# Design review: a nanobody against PTS sugar transporter subunit IIB

The site on PTS sugar transporter subunit IIB, from Pseudomonadota, posed a problem of fit. It was mostly helical and rich in flexible, nonpolar methionines, interspersed with polar and positively charged residues. A binder had to cover the greasy surface while leaving those polar groups access to water or a partner.

Target sequence: MKKIFLCCAAGMSTSMVMNKMKQAAAAQGIAVDIIAVSMDDFERTLPNYDCCLLGPQIKYKFEEFNKKAAAVGKRVAVIDSMDYGMMRGDKILAAALALLDEPSLNK

Starting nanobody: EVQLVESGGGLVQPGRSLTLSCAASGSLSSIDVYGWYRQAPGKQRELVAAIYGREIYYADSVKGRFTISRDNAKNSIYLQMNSLRPEDTALYYCARFDFKKDGQFYWGQGTQVTVSS

Backbone model:
Amino acid sequence: MKKIFLCCAAGMSTSMVMNKMKQAAAAQGIAVDIIAVSMDDFERTLPNYDCCLLGPQIKYKFEEFNKKAAAVGKRVAVIDSMDYGMMRGDKILAAALALLDEPSLNK
Amino acid sequence: EVQLVESGGGLVQPGRSLTLSCAASGSLSSIDVYGWYRQAPGKQRELVAAIYGREIYYADSVKGRFTISRDNAKNSIYLQMNSLRPEDTALYYCARFDFKKDGQFYWGQGTQVTVSS
């Protein structure tokens, strides 16, 4: 089962995006564990999840968070702003799954 | 600073129609997403319809019954709600997703829609 966490500054929009991703996963028969957390929770959440998607509001954190994730063999990506604004849960889910299928993060 | 004010809510019988209006304090942006959201008591807020340029999204629960539109001359976004059902009862919010402000949503205060016999 793939484990994805969404990371945001604050607010309810990321929870709505998470729910749209869960709906898309259910419609496709894909088993996923998806949670949404604030950016203050990034470090405590990372060990238990396979990848992180950043809301566009905190894209300035990408370099910092990606370095931390890469140190433990994990990936971070910023959610496409249009997909986020339109809450395209299917496209955001597909991007997360593609991130997990990328070749080798082994060191 | 653009503010959004919703209006047009009320109490209606099942099967009837309402039009919600969302007035912006300034010109509507050509590059932002505008949408209608709803929140029933004890539930999470959900996206009902969104418009970006010519691209429109509807939640499955409202397809064929609701229509979103924008009128740039009136700085307004509308939601035409037809064939209303009791499960459409909620506080309805208008929102703008502002790409330039670090991708933030800006919310109106909400307008109550109650569908009951």

All structures and binding effects here were computed estimates that would need experimental confirmation. Numbering is sequential along each chain and follows no antibody scheme.

At the start, binder V33 in CDR1, A50 and Y52 in CDR2, and F97, F99 and F105 in CDR3 lay against the target stretch from S81 to M87. Framework residues met target M12, M16, N19 and M87. Each mutant was made from the best design so far.

## CDR3 and its neighbouring loops

The first mutant combined F99->W and D102->I. Binder F99 had rested on target S81 and M82, while D102 had touched target Q57 and shared a backbone hydrogen bond with it. In simulations of the complex, this variant was predicted to bind less favorably than the starting design. No reliable pose emerged to implicate either substitution.

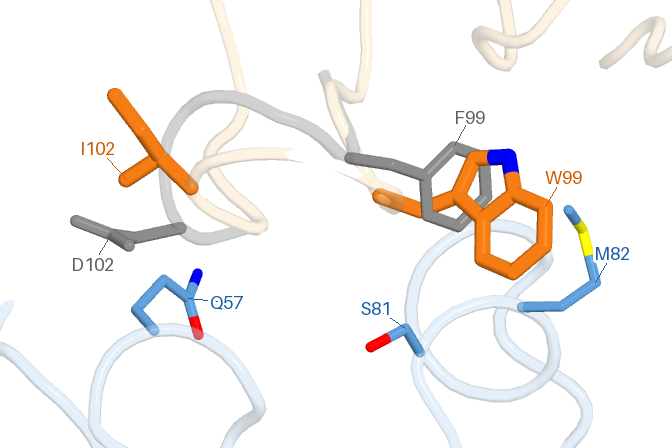
F99->W and D102->I near target Q57, S81 and M82, with old side chains gray, new ones orange and target residues blue. Only one of the repeated predictions is pictured each time, with dashes for its possible hydrogen bonds; some don't hold up in repeat predictions, and the text doesn't count them.

V33->L enlarged a side chain touching target G85 and M86, and Y57->R replaced a hydrogen-bond partner of target K20. Our model suggested that the pair hindered recognition. The geometry was uncertain, but an arginine near that lysine could have been repelled.

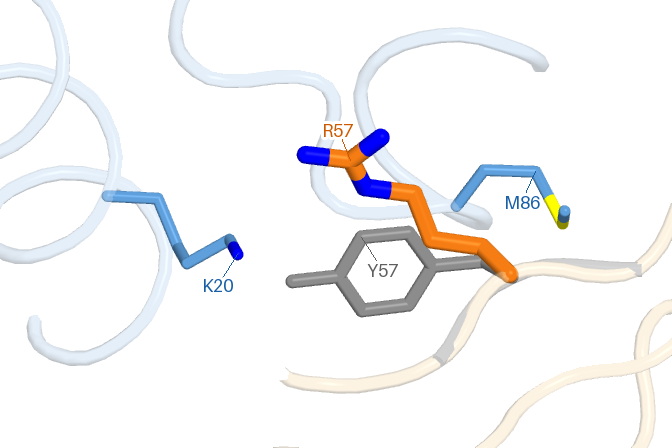
Y57->R overlaid on the earlier pose, near target K20 and M86.

D102->R changed the residue beside target Q57, while F105->W enlarged a ring lying against target S13, Y84, G85 and M87. With both in place, predicted engagement was far worse than for the best design so far. Crowding by tryptophan or the charge reversal might explain this, though no dependable structure showed either.

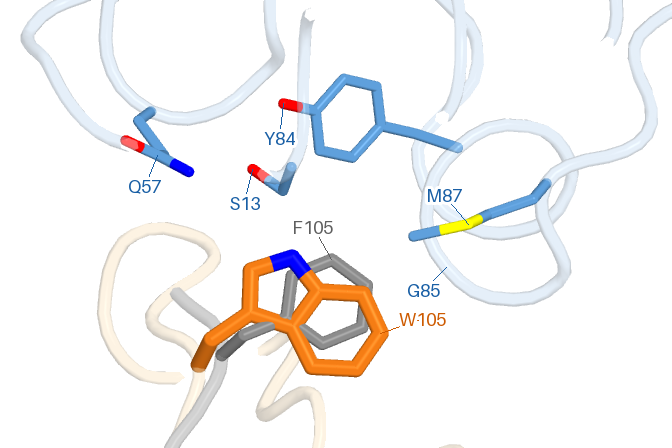
F105->W overlaid on the earlier pose, among target S13, Q57, Y84, G85 and M87.

F97->L removed a ring from target S81, Y84 and G85, and G103->F added one where glycine had only grazed target Q57 and Y84. In simulations, this mutant was predicted to bind far less favorably. It had no well-defined placement, and the two effects could not be separated.

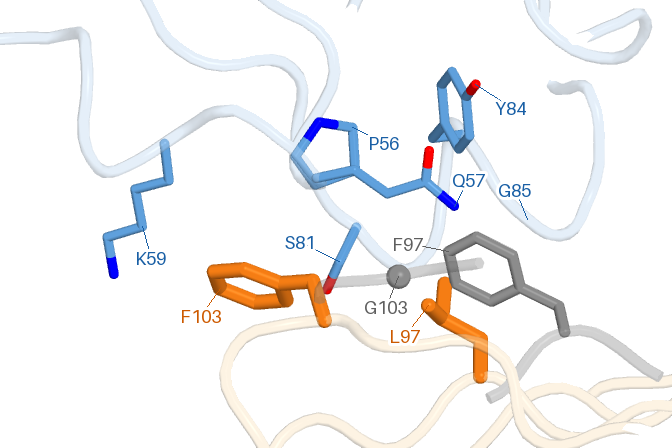
F97->L and G103->F with target P56, Q57, K59, S81, Y84 and G85.

F97->L was then made alone, changing the same contact with target S81, Y84 and G85. The model suggested that it greatly hindered recognition, so it could have accounted for the preceding loss. No pose was trustworthy, but leucine probably lacked the broad, flat face suited to the exposed backbone at a glycine.

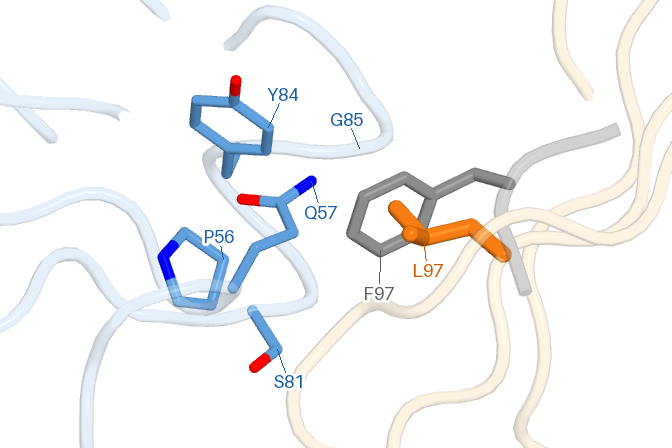
F97->L with target P56, Q57, S81, Y84 and G85.

E55->W replaced a glutamate that touched target M86 and formed a salt bridge with target R88, and Y57->D replaced the partner of target K20. With these substitutions, the target was predicted to be engaged far worse. Tryptophan cannot keep that salt bridge, a plausible cost, although the complex was too uncertain to assign blame.

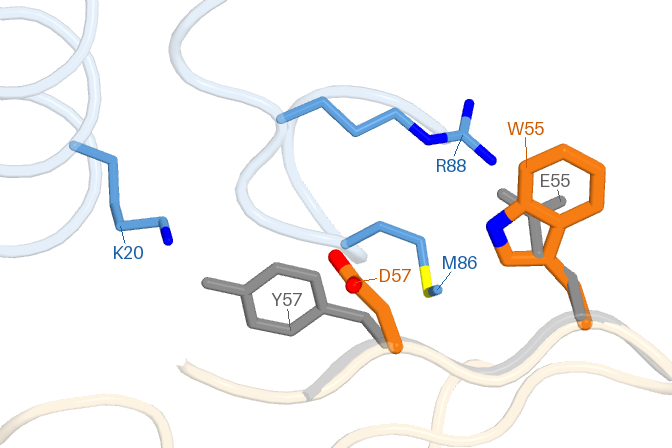
E55->W and Y57->D overlaid on the earlier pose, near target K20, M86 and R88.

## CDR3 beside target P56 to K59

I31->S, at a CDR1 position with no lasting target contact, was paired with G103->F, at the glycine skimming target Q57 and Y84. In simulations, this variant was predicted to bind more favorably than the starting design, and both substitutions were carried forward.

The new F103 lay against target P56, Q57, K59 and S81, while binder D102 lost its backbone hydrogen bond to Q57. The added packing probably outweighed that loss, though a contribution from I31->S could not be excluded. The earlier pairing with F97->L may therefore have masked a useful G103->F.

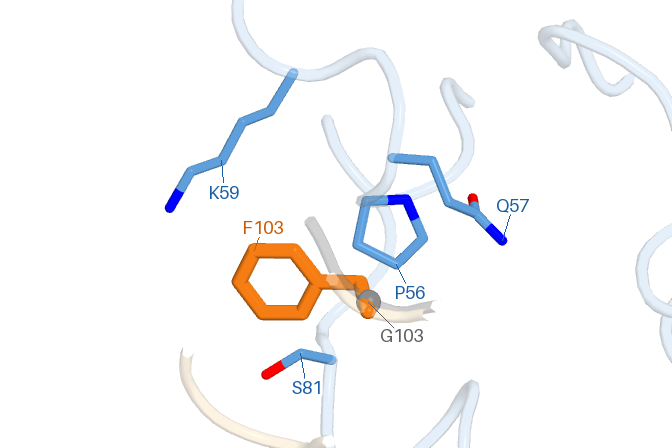
G103->F with target P56, Q57, K59 and S81.

F103->I and F105->L made two rings aliphatic, the first at that new patch and the second against target S13, Y84, G85 and M87. Our model suggested much poorer recognition than for the best design so far. No clear pose resulted, but the smaller side chains may have left both surfaces poorly covered.

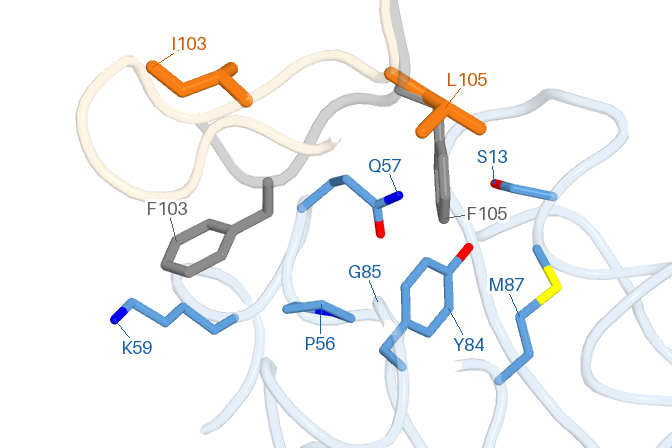
F103->I and F105->L overlaid on the earlier pose, with target S13, P56, Q57, K59, Y84, G85 and M87.

## Around the target helix from S81 to M86

V33->S and Y52->I altered the binder's contacts with target M86 and M82, respectively. With the pair in place, computed engagement was far worse. The arrangement was unresolved, though both substitutions plausibly withdrew nonpolar surface from the methionines.

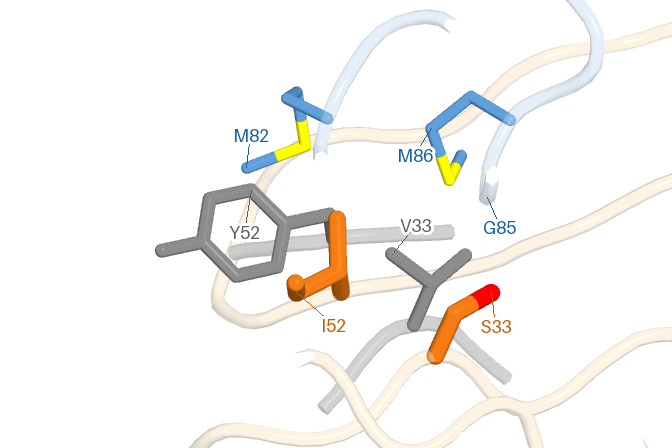
V33->S and Y52->I with target M82, G85 and M86.

Y52->D put a charge where tyrosine had met target M82, and F103->I removed the ring from target P56, Q57, K59 and S81. In simulations, this mutant was expected to bind far less favorably and lacked a convincing pose. A carboxylate is costly to bury against methionine, but the change at 103 could also have been responsible.

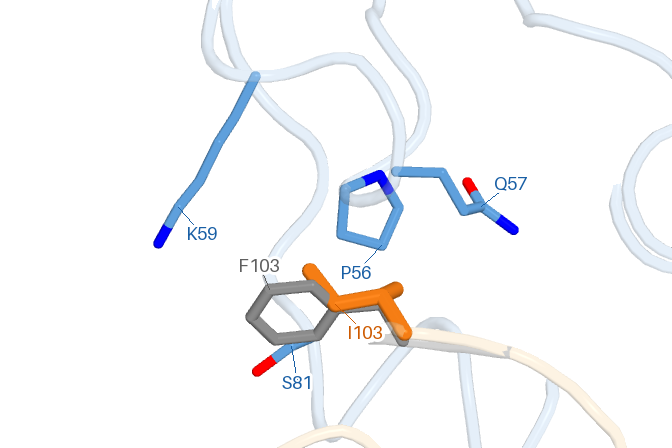
F103->I overlaid on the earlier pose, near target P56, Q57, K59 and S81.

Y52->W enlarged the ring on target M82, and F97->W the ring on target Y84 and G85. The model suggested that together they hindered recognition. Binder W52 kept M82 and, along with Y57, reached target M86. W97 touched target G85 and M86 but left Y84, and binder E55 lost its salt bridge to target R88. Extra packing on M86 apparently did not repay those losses.

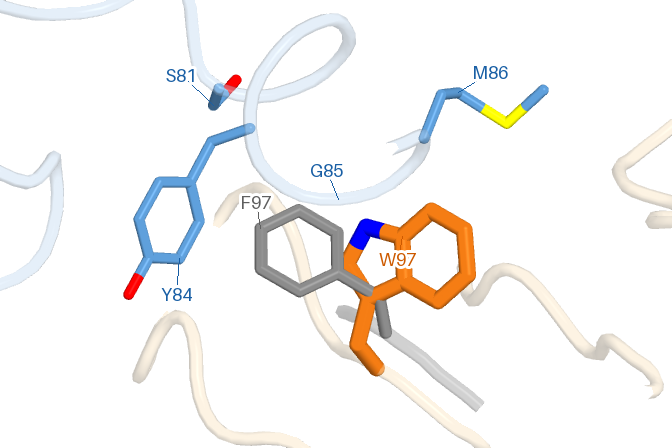
F97->W with target S81, Y84, G85 and M86.

F97->T alone replaced the ring on target Y84 and G85 with a small, polar side chain. With it in place, the target was expected to be engaged far worse. No new contacts could be trusted, but the result echoed leucine and pointed to a need for the phenyl ring's shape.

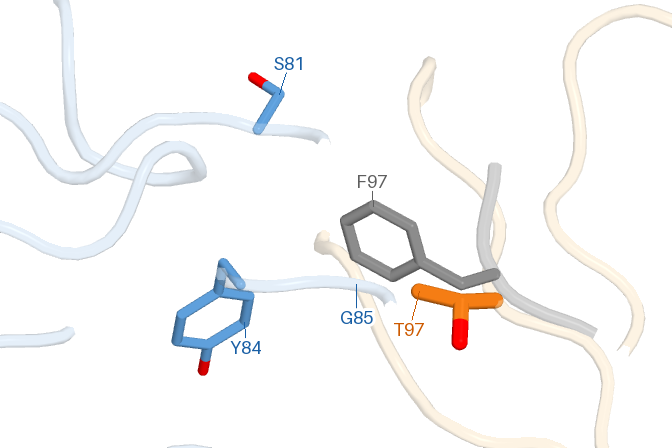
F97->T with target S81, Y84 and G85.

V33->L lengthened the side chain on target M86, while F105->Q put an amide in place of the ring against target S13, Y84, G85 and M87. In simulations, predicted binding was far less favorable, with no settled geometry. Lost aromatic packing was a likely cause, although V33->L had also appeared in an earlier unfavorable pair.

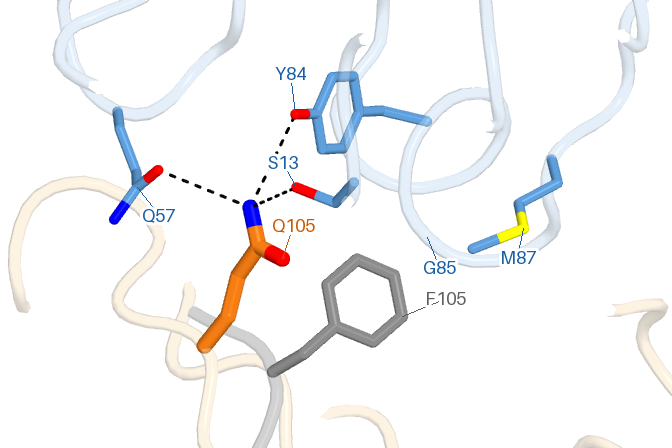
F105->Q with target S13, Q57, Y84, G85 and M87.

F99->M exchanged the ring on target S81 and M82 for a flexible thioether. Our model suggested that it greatly enhanced recognition, and this mutant became the best design so far. M99 touched the same residues, so the contacts alone did not explain the gain. A slimmer, more adaptable chain may have fitted the helix with less strain.

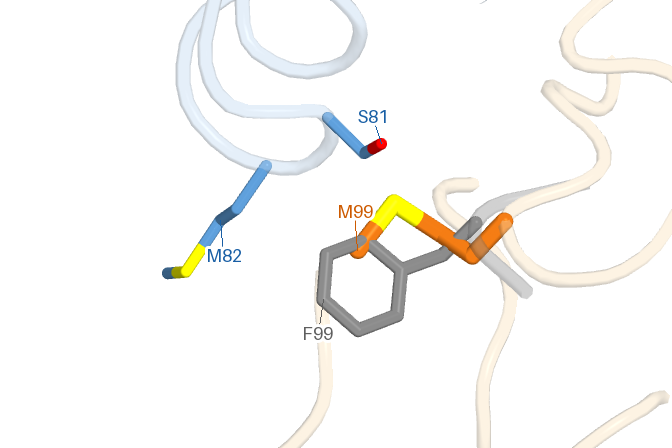
F99->M with target S81 and M82.

F97->T was next combined with F103->L, removing rings from target Y84 and G85 and from target P56, Q57, K59 and S81. With both in place, modelled engagement was far worse than for the best design so far, and the pose was doubtful. Because F97->T had been damaging alone, this said little about leucine at 103.

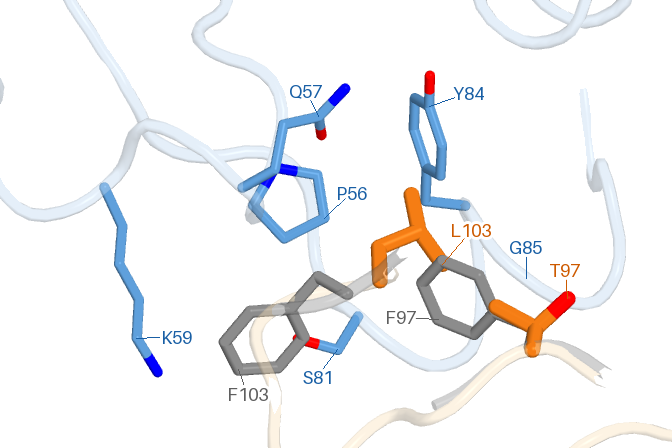
F97->T and F103->L overlaid on the earlier pose, with target P56, Q57, K59, S81, Y84 and G85.

V33->N and M99->N introduced amides where valine had touched target G85 and M86, and methionine target S81 and M82. In simulations, this variant was predicted to bind less favorably. N33 retained only M86, and N99 formed a hydrogen bond to S81 but left M82. That bond probably did not compensate for the lost nonpolar packing.

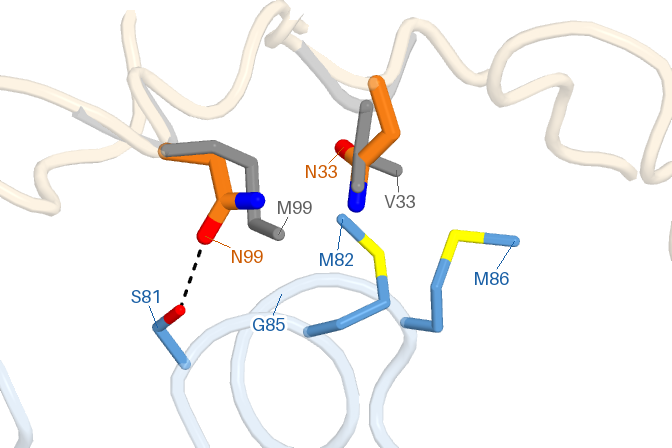
V33->N and M99->N with target S81, M82, G85 and M86.

## CDR1 and CDR2 near target M86

V33->D placed a charge at the contact with target G85 and M86, and A50->W greatly enlarged a residue already touching M86. The model suggested that recognition was severely hindered and gave no credible placement. A buried charge, a clash, or both could have been the cause.

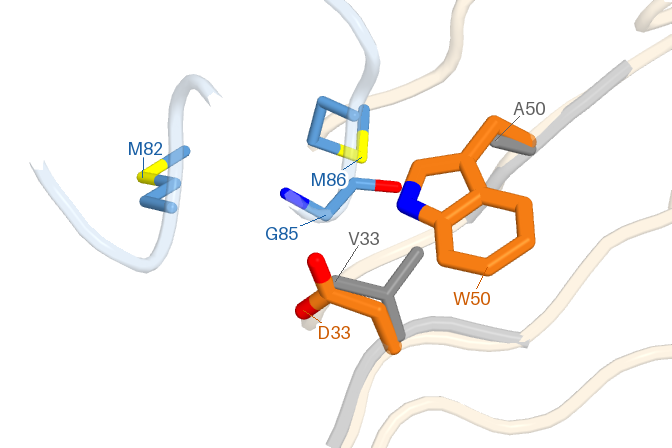
V33->D and A50->W overlaid on the earlier pose, near target M82, G85 and M86.

G53->R changed a position without persistent target contact, and Y57->N shortened the residue hydrogen-bonded to target K20. With these in place, the target was predicted to be engaged better than by the best design so far, and both were kept.

Binder N57 formed a hydrogen bond to the backbone of target M86, F103 gained a backbone hydrogen bond to target Q57, and R53 found no steady partner. The short amide may have let the loops seat better, but neither substitution was tested alone.

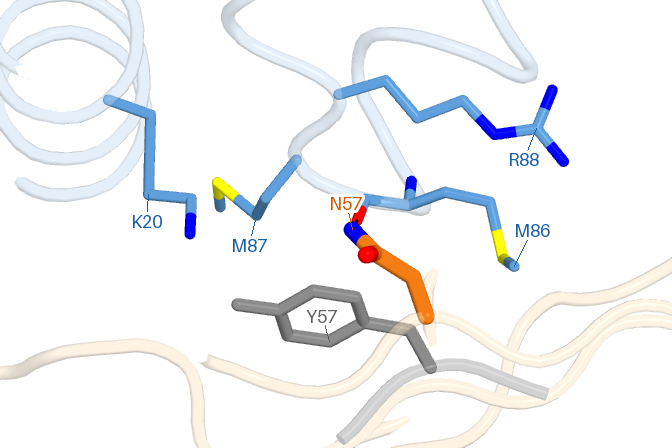
Y57->N with target K20, M86, M87 and R88.

## The whole interface

The best design overall carried I31->S, G53->R, Y57->N, F99->M and G103->F. It was predicted to bind far more favorably than the start, with a confidently modelled interface.

Final nanobody: EVQLVESGGGLVQPGRSLTLSCAASGSLSSSDVYGWYRQAPGKQRELVAAIYRREINYADSVKGRFTISRDNAKNSIYLQMNSLRPEDTALYYCARFDMKKDFQFYWGQGTQVTVSS

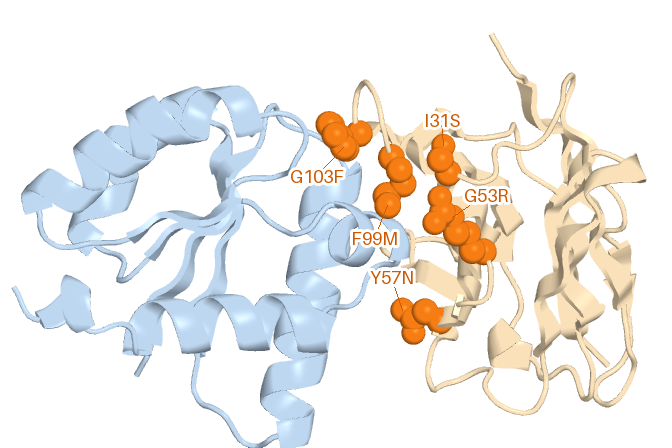
The final complex, with the target pale blue, the binder pale orange and side chains that differ from the start as orange spheres.

The predictions favored closely fitted nonpolar cover over target S81 to M87. The clearest preferences were phenylalanine at binder 97, against target Y84 and G85, and methionine at 99, against target S81 and M82. Paired substitutions gave less direct support for phenylalanine at 103 and 105, and for compact V33 and A50 with aromatic Y52 around target M86.

Around this core, the favored design paired binder E55 with target R88 and binder N57 with the target backbone. Framework Y37, Q44, R45, L47 and W107 also made contact but were never varied.

The predictions argued most directly against shrinking F97. Mutants that added tryptophan at the interface, or put polar or charged groups at the nonpolar contacts, also consistently fared worse in the model, even when they gained a contact or a hydrogen bond.